Client: The target is ketosteroid isomerase from Actinomycetes: MTTPLQTLSSYNDALAAGDMDAFVALLAPEIVWHQPGSHPLSGDHTGPGAVLDLLGGFMTASAGTFQVRPTDAPRVNGDLVALPVEFSGAREGRADLAMAGTDLFRISGGLIREVWLFSADQDVENAFWA

The starting nanobody is: QVQLVESGGGLVQAGGSLRLSCAVSGRTISKYTMGWFRQAPGKEREFVAGILWSGDSTYVADSAKGRFTISRDNAKNSVYLQMDSLKPEDTALYYCAAVRGFFGRNLQAVSAFDYWGQGTQVTVSS

Modelled complex:
Amino acid sequence: MTTPLQTLSSYNDALAAGDMDAFVALLAPEIVWHQPGSHPLSGDHTGPGAVLDLLGGFMTASAGTFQVRPTDAPRVNGDLVALPVEFSGAREGRADLAMAGTDLFRISGGLIREVWLFSADQDVENAFWA
Amino acid sequence: QVQLVESGGGLVQAGGSLRLSCAVSGRTISKYTMGWFRQAPGKEREFVAGILWSGDSTYVADSAKGRFTISRDNAKNSVYLQMDSLKPEDTALYYCAAVRGFFGRNLQAVSAFDYWGQGTQVTVSS
């Protein structure tokens, strides 16, 4: 049986490798991805296709510079896993983004079923993606 | 296993145009983010343009905005760089690069790309 931590480890490996096939394989068909804030990409993104569109949107807006990386060990409560992260990117005419956050995953049956992202400074993030 | 071959370089007068091609073999480009980089003598390799594997999303370095356009033809398994309004400062060896996917790496960085061509020389005379 694949544990939530093993699933998250595979997720982090896929991100580090830039392996989109491996990344998508970890997403439940019914996944909901909750993007915080009030910027054009904020809101709920349902299904693996919508999640890819969201990430593609960040990559397009940042001219390919958007990144997310873990900054500390994950914390587990049953099916929920909280992962400290830093996300970063650059956009022409704006200060570079480098911001702490927390990604909260609901993981069961070896699949990520729901994600909530939390940003250290939502006003700054909103302005960066506006 | 993925091989990239650039072509289309040459000598051109300032203000002129060139179209670079990157033929890809070994794998289909539909799963790869493709990029063009350049290296002028005595300088580090720098990003020029990129195209995400997920369709029409492209981006171009500030120095090339409005002058260069990246495109792909999945049927020919090729990527192109249309260069217009060329300047002597554009003189460089131009490299095609590929990496699988489009997320998780800084795609303007040389270190993000796993596969590289040998380059094609572009020389812009004043």

Consultant: Every structure and effect discussed here comes from computer prediction, not measurement.

Client: What does Gly101Asn do in the binder's CDR3?

Consultant: Predicted binding is essentially unchanged. Glycine only grazes target Gly18 and Met20, and asparagine grazes Gly18 alone, so the added amide finds no hydrogen-bond partner. The starting design remains the parent sequence.

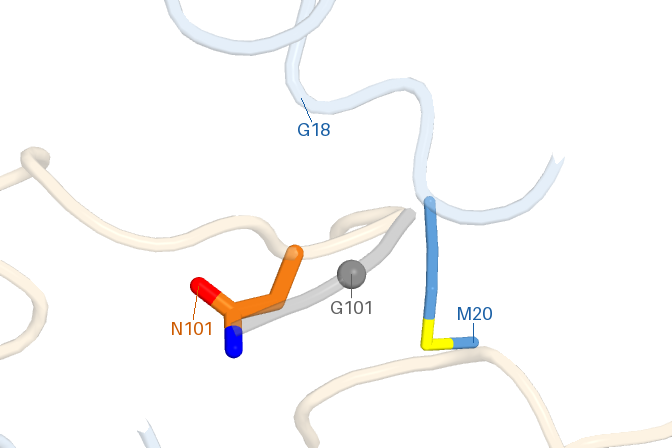
Gly101Asn is shown with the old residue in gray, the new one in orange, and target Gly18 and Met20 in blue. These views use one predicted model apiece and draw its polar contacts as dashes; some don't hold up in repeat predictions, and the text doesn't count them.

Client: What about Gly101Ile + Leu107His?

Consultant: Predicted binding is weaker, so neither is kept. In the parent, binder Leu107 rests against target Met59 and Gly64 and shares a backbone hydrogen bond with Gly64. The candidate cannot be placed reliably on the target. Polar histidine may suit methionine less well, or isoleucine may crowd the loop.

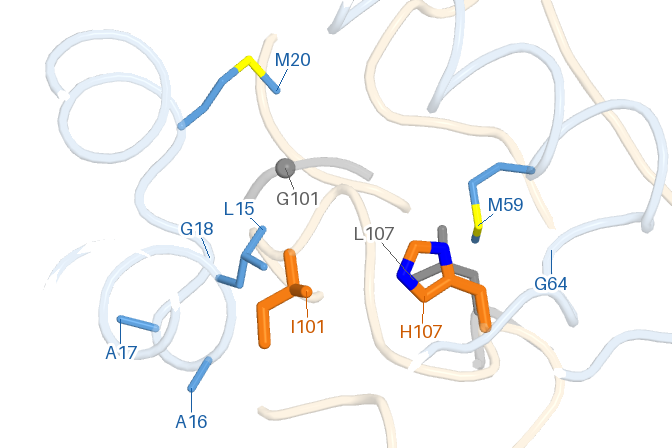
Gly101Ile + Leu107His is shown with target residues including Gly18, Met20, Met59 and Gly64.

Client: And Arg105Ser?

Consultant: Predicted affinity falls, and arginine stays. It donates a hydrogen bond to the backbone of target Ala17. Serine is probably too short to reach, although the candidate's position is too uncertain to show this.

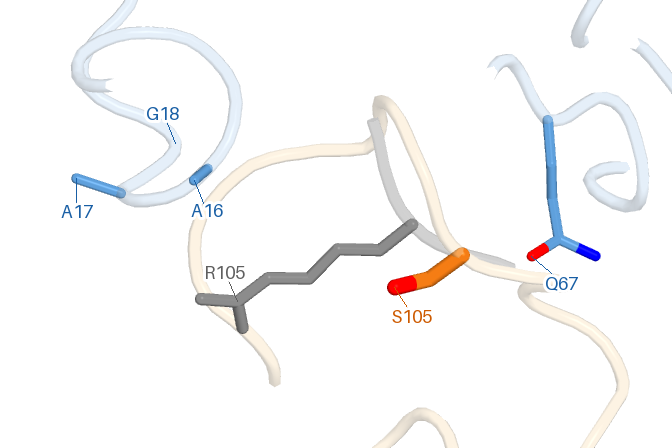
Arg105Ser appears beside target Ala16, Ala17, Gly18 and Gln67.

Client: How does Gly104Asn + Arg105Phe fare?

Consultant: It underperforms badly in silico and is dropped. Binder Gly104 only brushes target Leu15, Ala16 and Gln67, while phenylalanine cannot replace arginine's side-chain hydrogen bond to target Ala17. With two mutations and no dependable model of the complex, I cannot divide the blame.

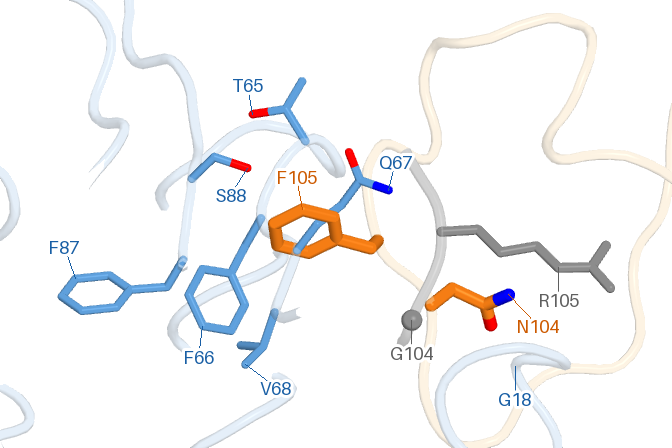
Gly104Asn + Arg105Phe is overlaid on the parent's pose, near target Gly18, Phe66, Gln67 and Val68.

Client: What happens with Ser57Leu + Arg105Ala?

Consultant: The modelled interaction gets weaker, so the parent sequence stands. Binder Ser57, in CDR2, touches and hydrogen-bonds to target Thr60, and binder Arg105 bonds to target Ala17. Both replacements are nonpolar, so losing either bond could matter, but the new contacts are uncertain.

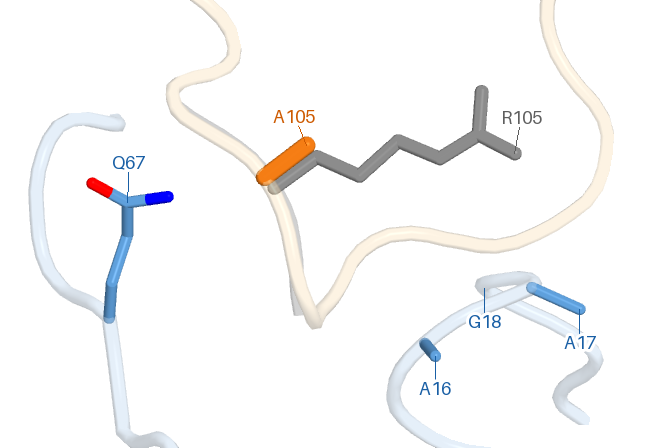
Arg105Ala is drawn with target Ala16, Ala17, Gly18 and Gln67.

Client: And Gln108Ile, further along CDR3?

Consultant: Predicted affinity falls sharply, and glutamine is retained. It hydrogen-bonds to the backbone of target Ala63 and lies against Ala63 and Thr65 in a target loop. No reliable arrangement emerges with isoleucine. That loop seems to prefer a flexible amide to a branched hydrocarbon.

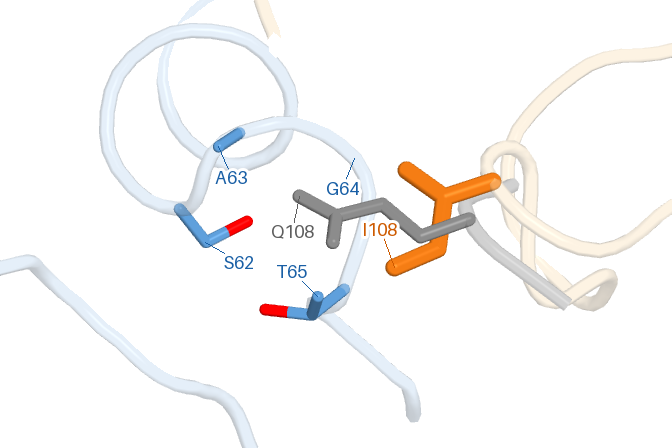
Gln108Ile is shown by target Ser62, Ala63, Gly64 and Thr65.

Client: What does Gly104Asp + Leu107Ala give?

Consultant: Predicted binding is much weaker, and the pair is discarded. Alanine removes most of the side chain that covers target Met59, while aspartate brings a charge to where glycine skims target Leu15 and Ala16. Either could be costly, but the complex is too uncertain to say which.

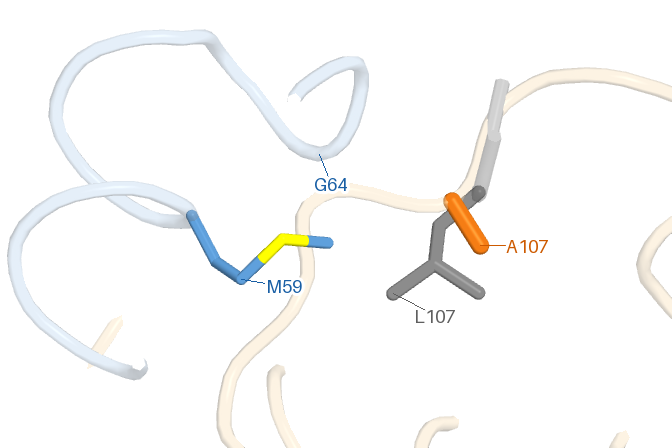
Leu107Ala is overlaid on the parent's pose beside target Met59 and Gly64.

Client: How about Gly104Asn + Phe113Tyr?

Consultant: Predicted binding is stronger, and this candidate becomes the parent sequence. Where glycine hardly touched, binder Asn104 hydrogen-bonds to the backbones of target Leu15 and Val68 and nestles against both. Binder Asn106 loses its contact with target Thr65, and neither ring at binder position 113 contacts the target steadily.

An amide bridging a target helix and strand is a plausible explanation, though it is not isolated here. The same asparagine fares badly alongside Arg105Phe, so its partner mutation appears to matter.

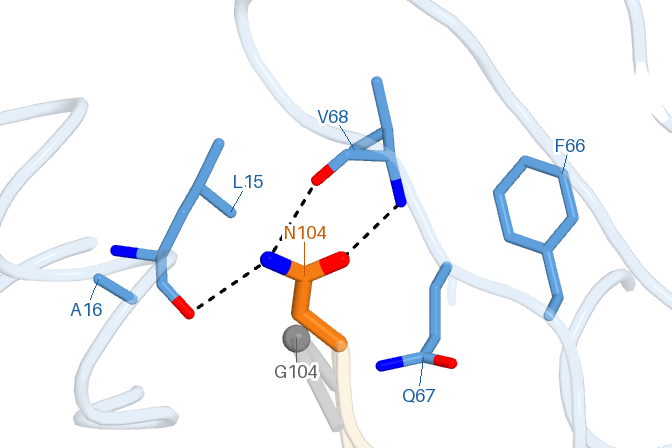
Gly104Asn appears with target Leu15, Ala16, Phe66, Gln67 and Val68.

Client: What about Phe103Leu + Ser111Asp?

Consultant: Predicted affinity rises, and both join the parent sequence. Binder Phe103 lies against target Leu15, Met20, Leu55, Met59, Phe66 and Val68. Leucine keeps Leu15 and Met20 and trades the rest for Gly18 and Phe23. Elsewhere, binder Lys31 loses its salt bridge to target Asp21, and binder Phe102 leaves target Leu52.

The smaller side chain may fit this hydrophobic patch better. Binder position 111 makes no steady contact before or after, but an indirect contribution remains possible.

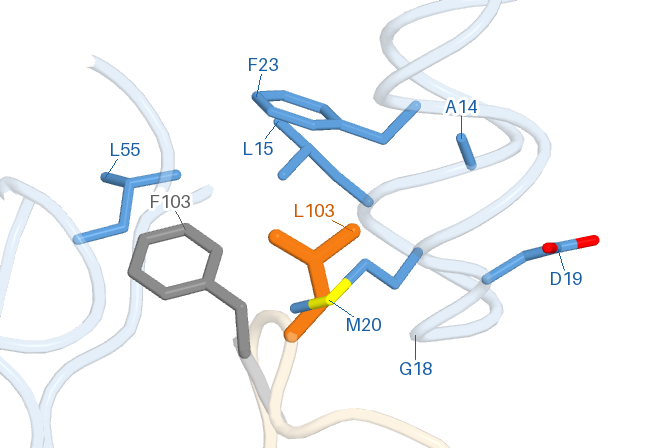
Phe103Leu is shown among target residues including Leu15, Gly18, Met20, Phe23 and Leu55.

Client: What does Gly101Met do?

Consultant: It is predicted to weaken binding greatly, so glycine stays. Glycine grazes target Met20, and methionine only grazes Gly18 and Met20. Nearby contacts shift: binder Leu52 and Phe102 leave target Gly56, and binder Tyr59 leaves target Gly64, while binder Trp53, Phe102 and Leu103 gain others. Since asparagine is tolerated in the starting design, the trouble may be this longer side chain displacing its neighbours.

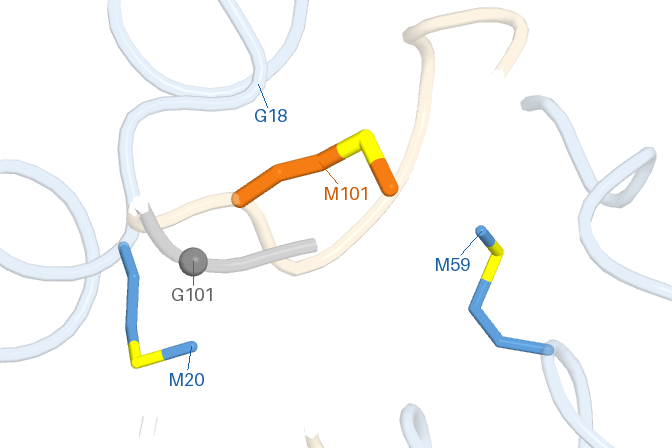
Gly101Met is drawn near target Gly18, Met20 and Met59.

Client: And Leu52Arg in the binder's CDR2?

Consultant: The modelled interaction gets far weaker, and the mutation is dropped. Leucine sits against Gly56 and Met59 on a target helix. A long, charged arginine probably suits that close nonpolar contact poorly, though there is no trustworthy placement to confirm it.

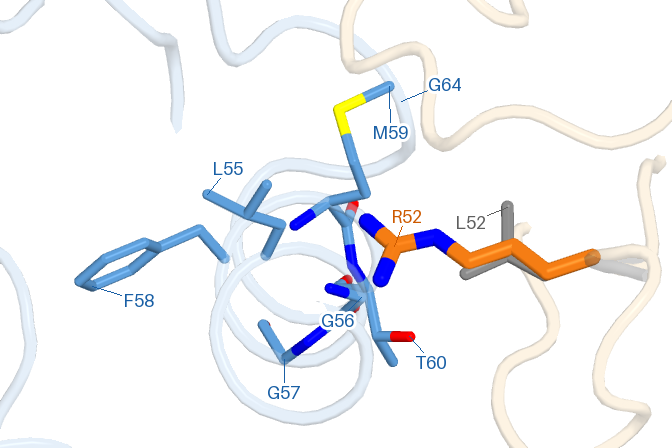
Leu52Arg is overlaid on the parent's pose, near target Leu55, Gly56, Met59 and Thr60.

Client: How does Leu103Ser + Arg105Lys compare?

Consultant: Predicted affinity falls steeply, leaving the parent sequence in place. Serine makes only glancing contacts where leucine fits against target Leu15, Gly18, Met20 and Phe23. Lysine keeps the positive charge but loses arginine's hydrogen bonds to the backbones of target Ala17 and Gly18.

Binder Phe102 also leaves target Gly56 and Met59, and binder Asn104 loses its bond to target Leu15. The contacts of binder Lys31 and Asn106 return, apparently without compensating. Either mutation could drive the loss.

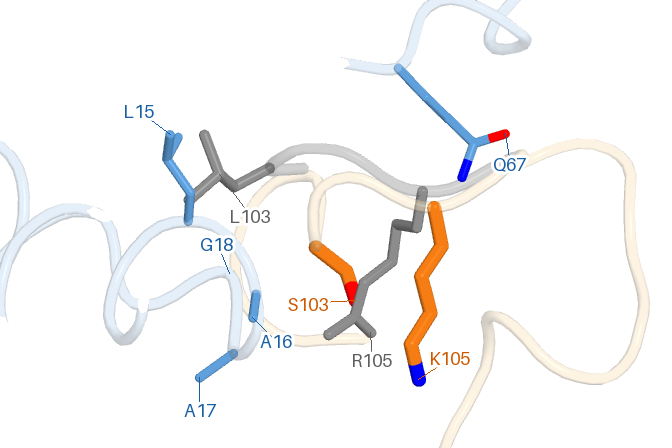
Leu103Ser + Arg105Lys is shown with the parent overlaid on the new pose, near target Leu15, Ala17, Gly18 and Gln67.

Client: What about Val110Pro?

Consultant: It outperforms the parent sequence in silico and is carried forward. Neither valine nor proline touches the target steadily, so contacts do not explain the gain. Proline restricts the backbone and might help hold CDR3 in a suitable shape.

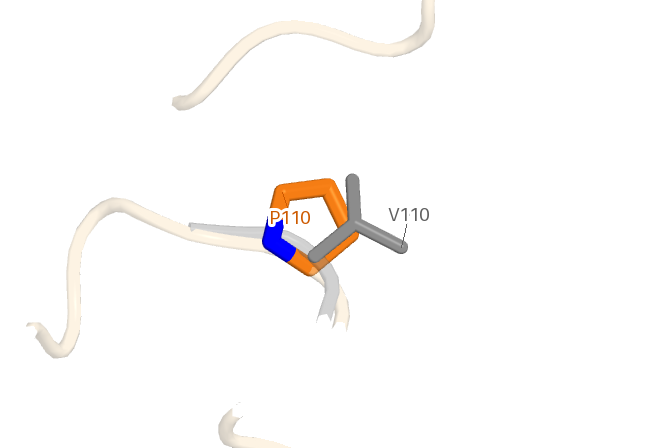
Val110Pro is shown with no target residue close enough to draw.

Client: And Leu103Phe + Asn104Gly?

Consultant: Predicted binding is far weaker, so neither reversion is kept. Phenylalanine exchanges target Gly18 and Phe23 for Leu55 and Met59, and glycine gives up the hydrogen bonds to target Leu15 and Val68. Binder Leu52 and Trp53 also lose helix contacts, although binder Asn106 regains target Thr65. Because the other accepted mutations remain, this supports the value of binder Leu103 and Asn104 as a pair, without separating them.

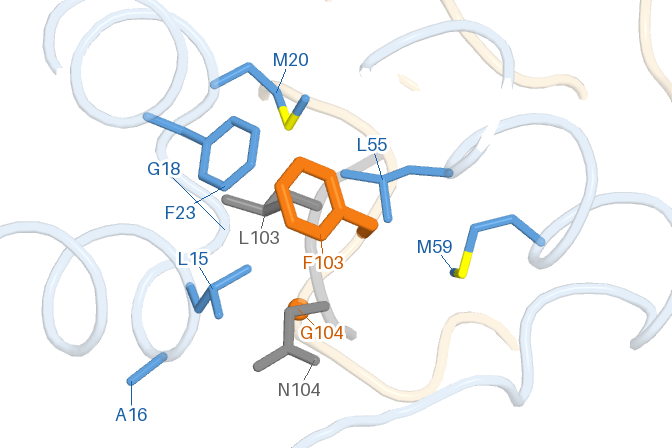
Leu103Phe + Asn104Gly appears with target residues including Leu15, Gly18, Met20, Phe23 and Met59.

Client: What does Tyr59Phe + Asn106Thr do?

Consultant: The pair is predicted to weaken binding substantially and is set aside. Phenylalanine preserves tyrosine's contacts with target Ala63 and Gly64. Threonine gains a hydrogen bond to target Gln67, which asparagine only brushes, and binder Leu103 swaps target Gly18 for Leu55. These modest changes do not readily explain so large a loss.

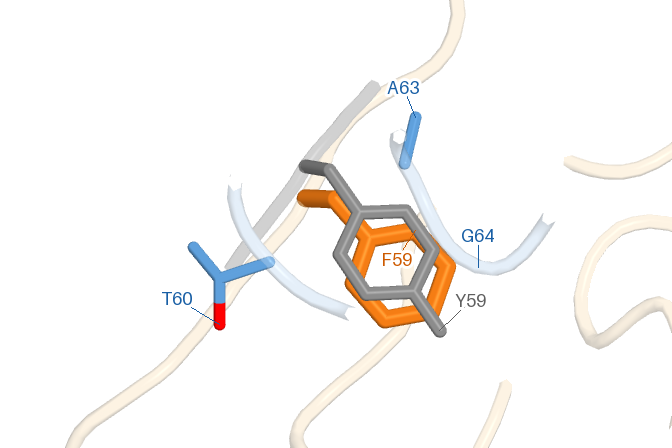
Tyr59Phe is drawn beside target Thr60, Ala63 and Gly64.

Client: Which design comes out best overall?

Consultant: The one carrying Phe103Leu + Gly104Asn + Val110Pro + Ser111Asp + Phe113Tyr. Its predicted binding is much stronger than the starting design's, and its interface is modelled with confidence.

Its sequence is: QVQLVESGGGLVQAGGSLRLSCAVSGRTISKYTMGWFRQAPGKEREFVAGILWSGDSTYVADSAKGRFTISRDNAKNSVYLQMDSLKPEDTALYYCAAVRGFLNRNLQAPDAYDYWGQGTQVTVSS

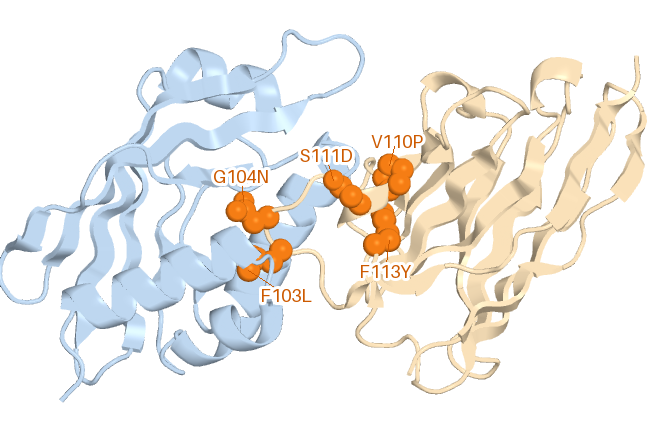
The final complex shows the target in pale blue and the binder in pale orange, with side chains that differ from the start as orange spheres.

Client: So what does this target want from a binder?

Consultant: The predictions favor a hydrophobic centre against the target's helices. Binder Leu103 meets target Leu15, Met20 and Phe23, while binder Leu52, Trp53, Phe102 and Leu107 cover the surface around target Met20 and Met59.

Around that centre, they favor polar side chains that reach the target's backbone: binder Asn104 to Leu15 and Val68, Arg105 to Ala17, and Gln108 to Ala63. Binder Arg100 and Lys65 form salt bridges with target Asp21 and Glu92 respectively, though no candidate tests them. Away from the interface, proline is favored at binder position 110.

They disfavor arginine at binder position 52, methionine at 101 and isoleucine at 108. Every candidate replacing binder Arg105 or Leu107 also underperforms in silico, mostly alongside another mutation. Keeping a charge or adding a hydrogen bond does not by itself ensure stronger predicted binding.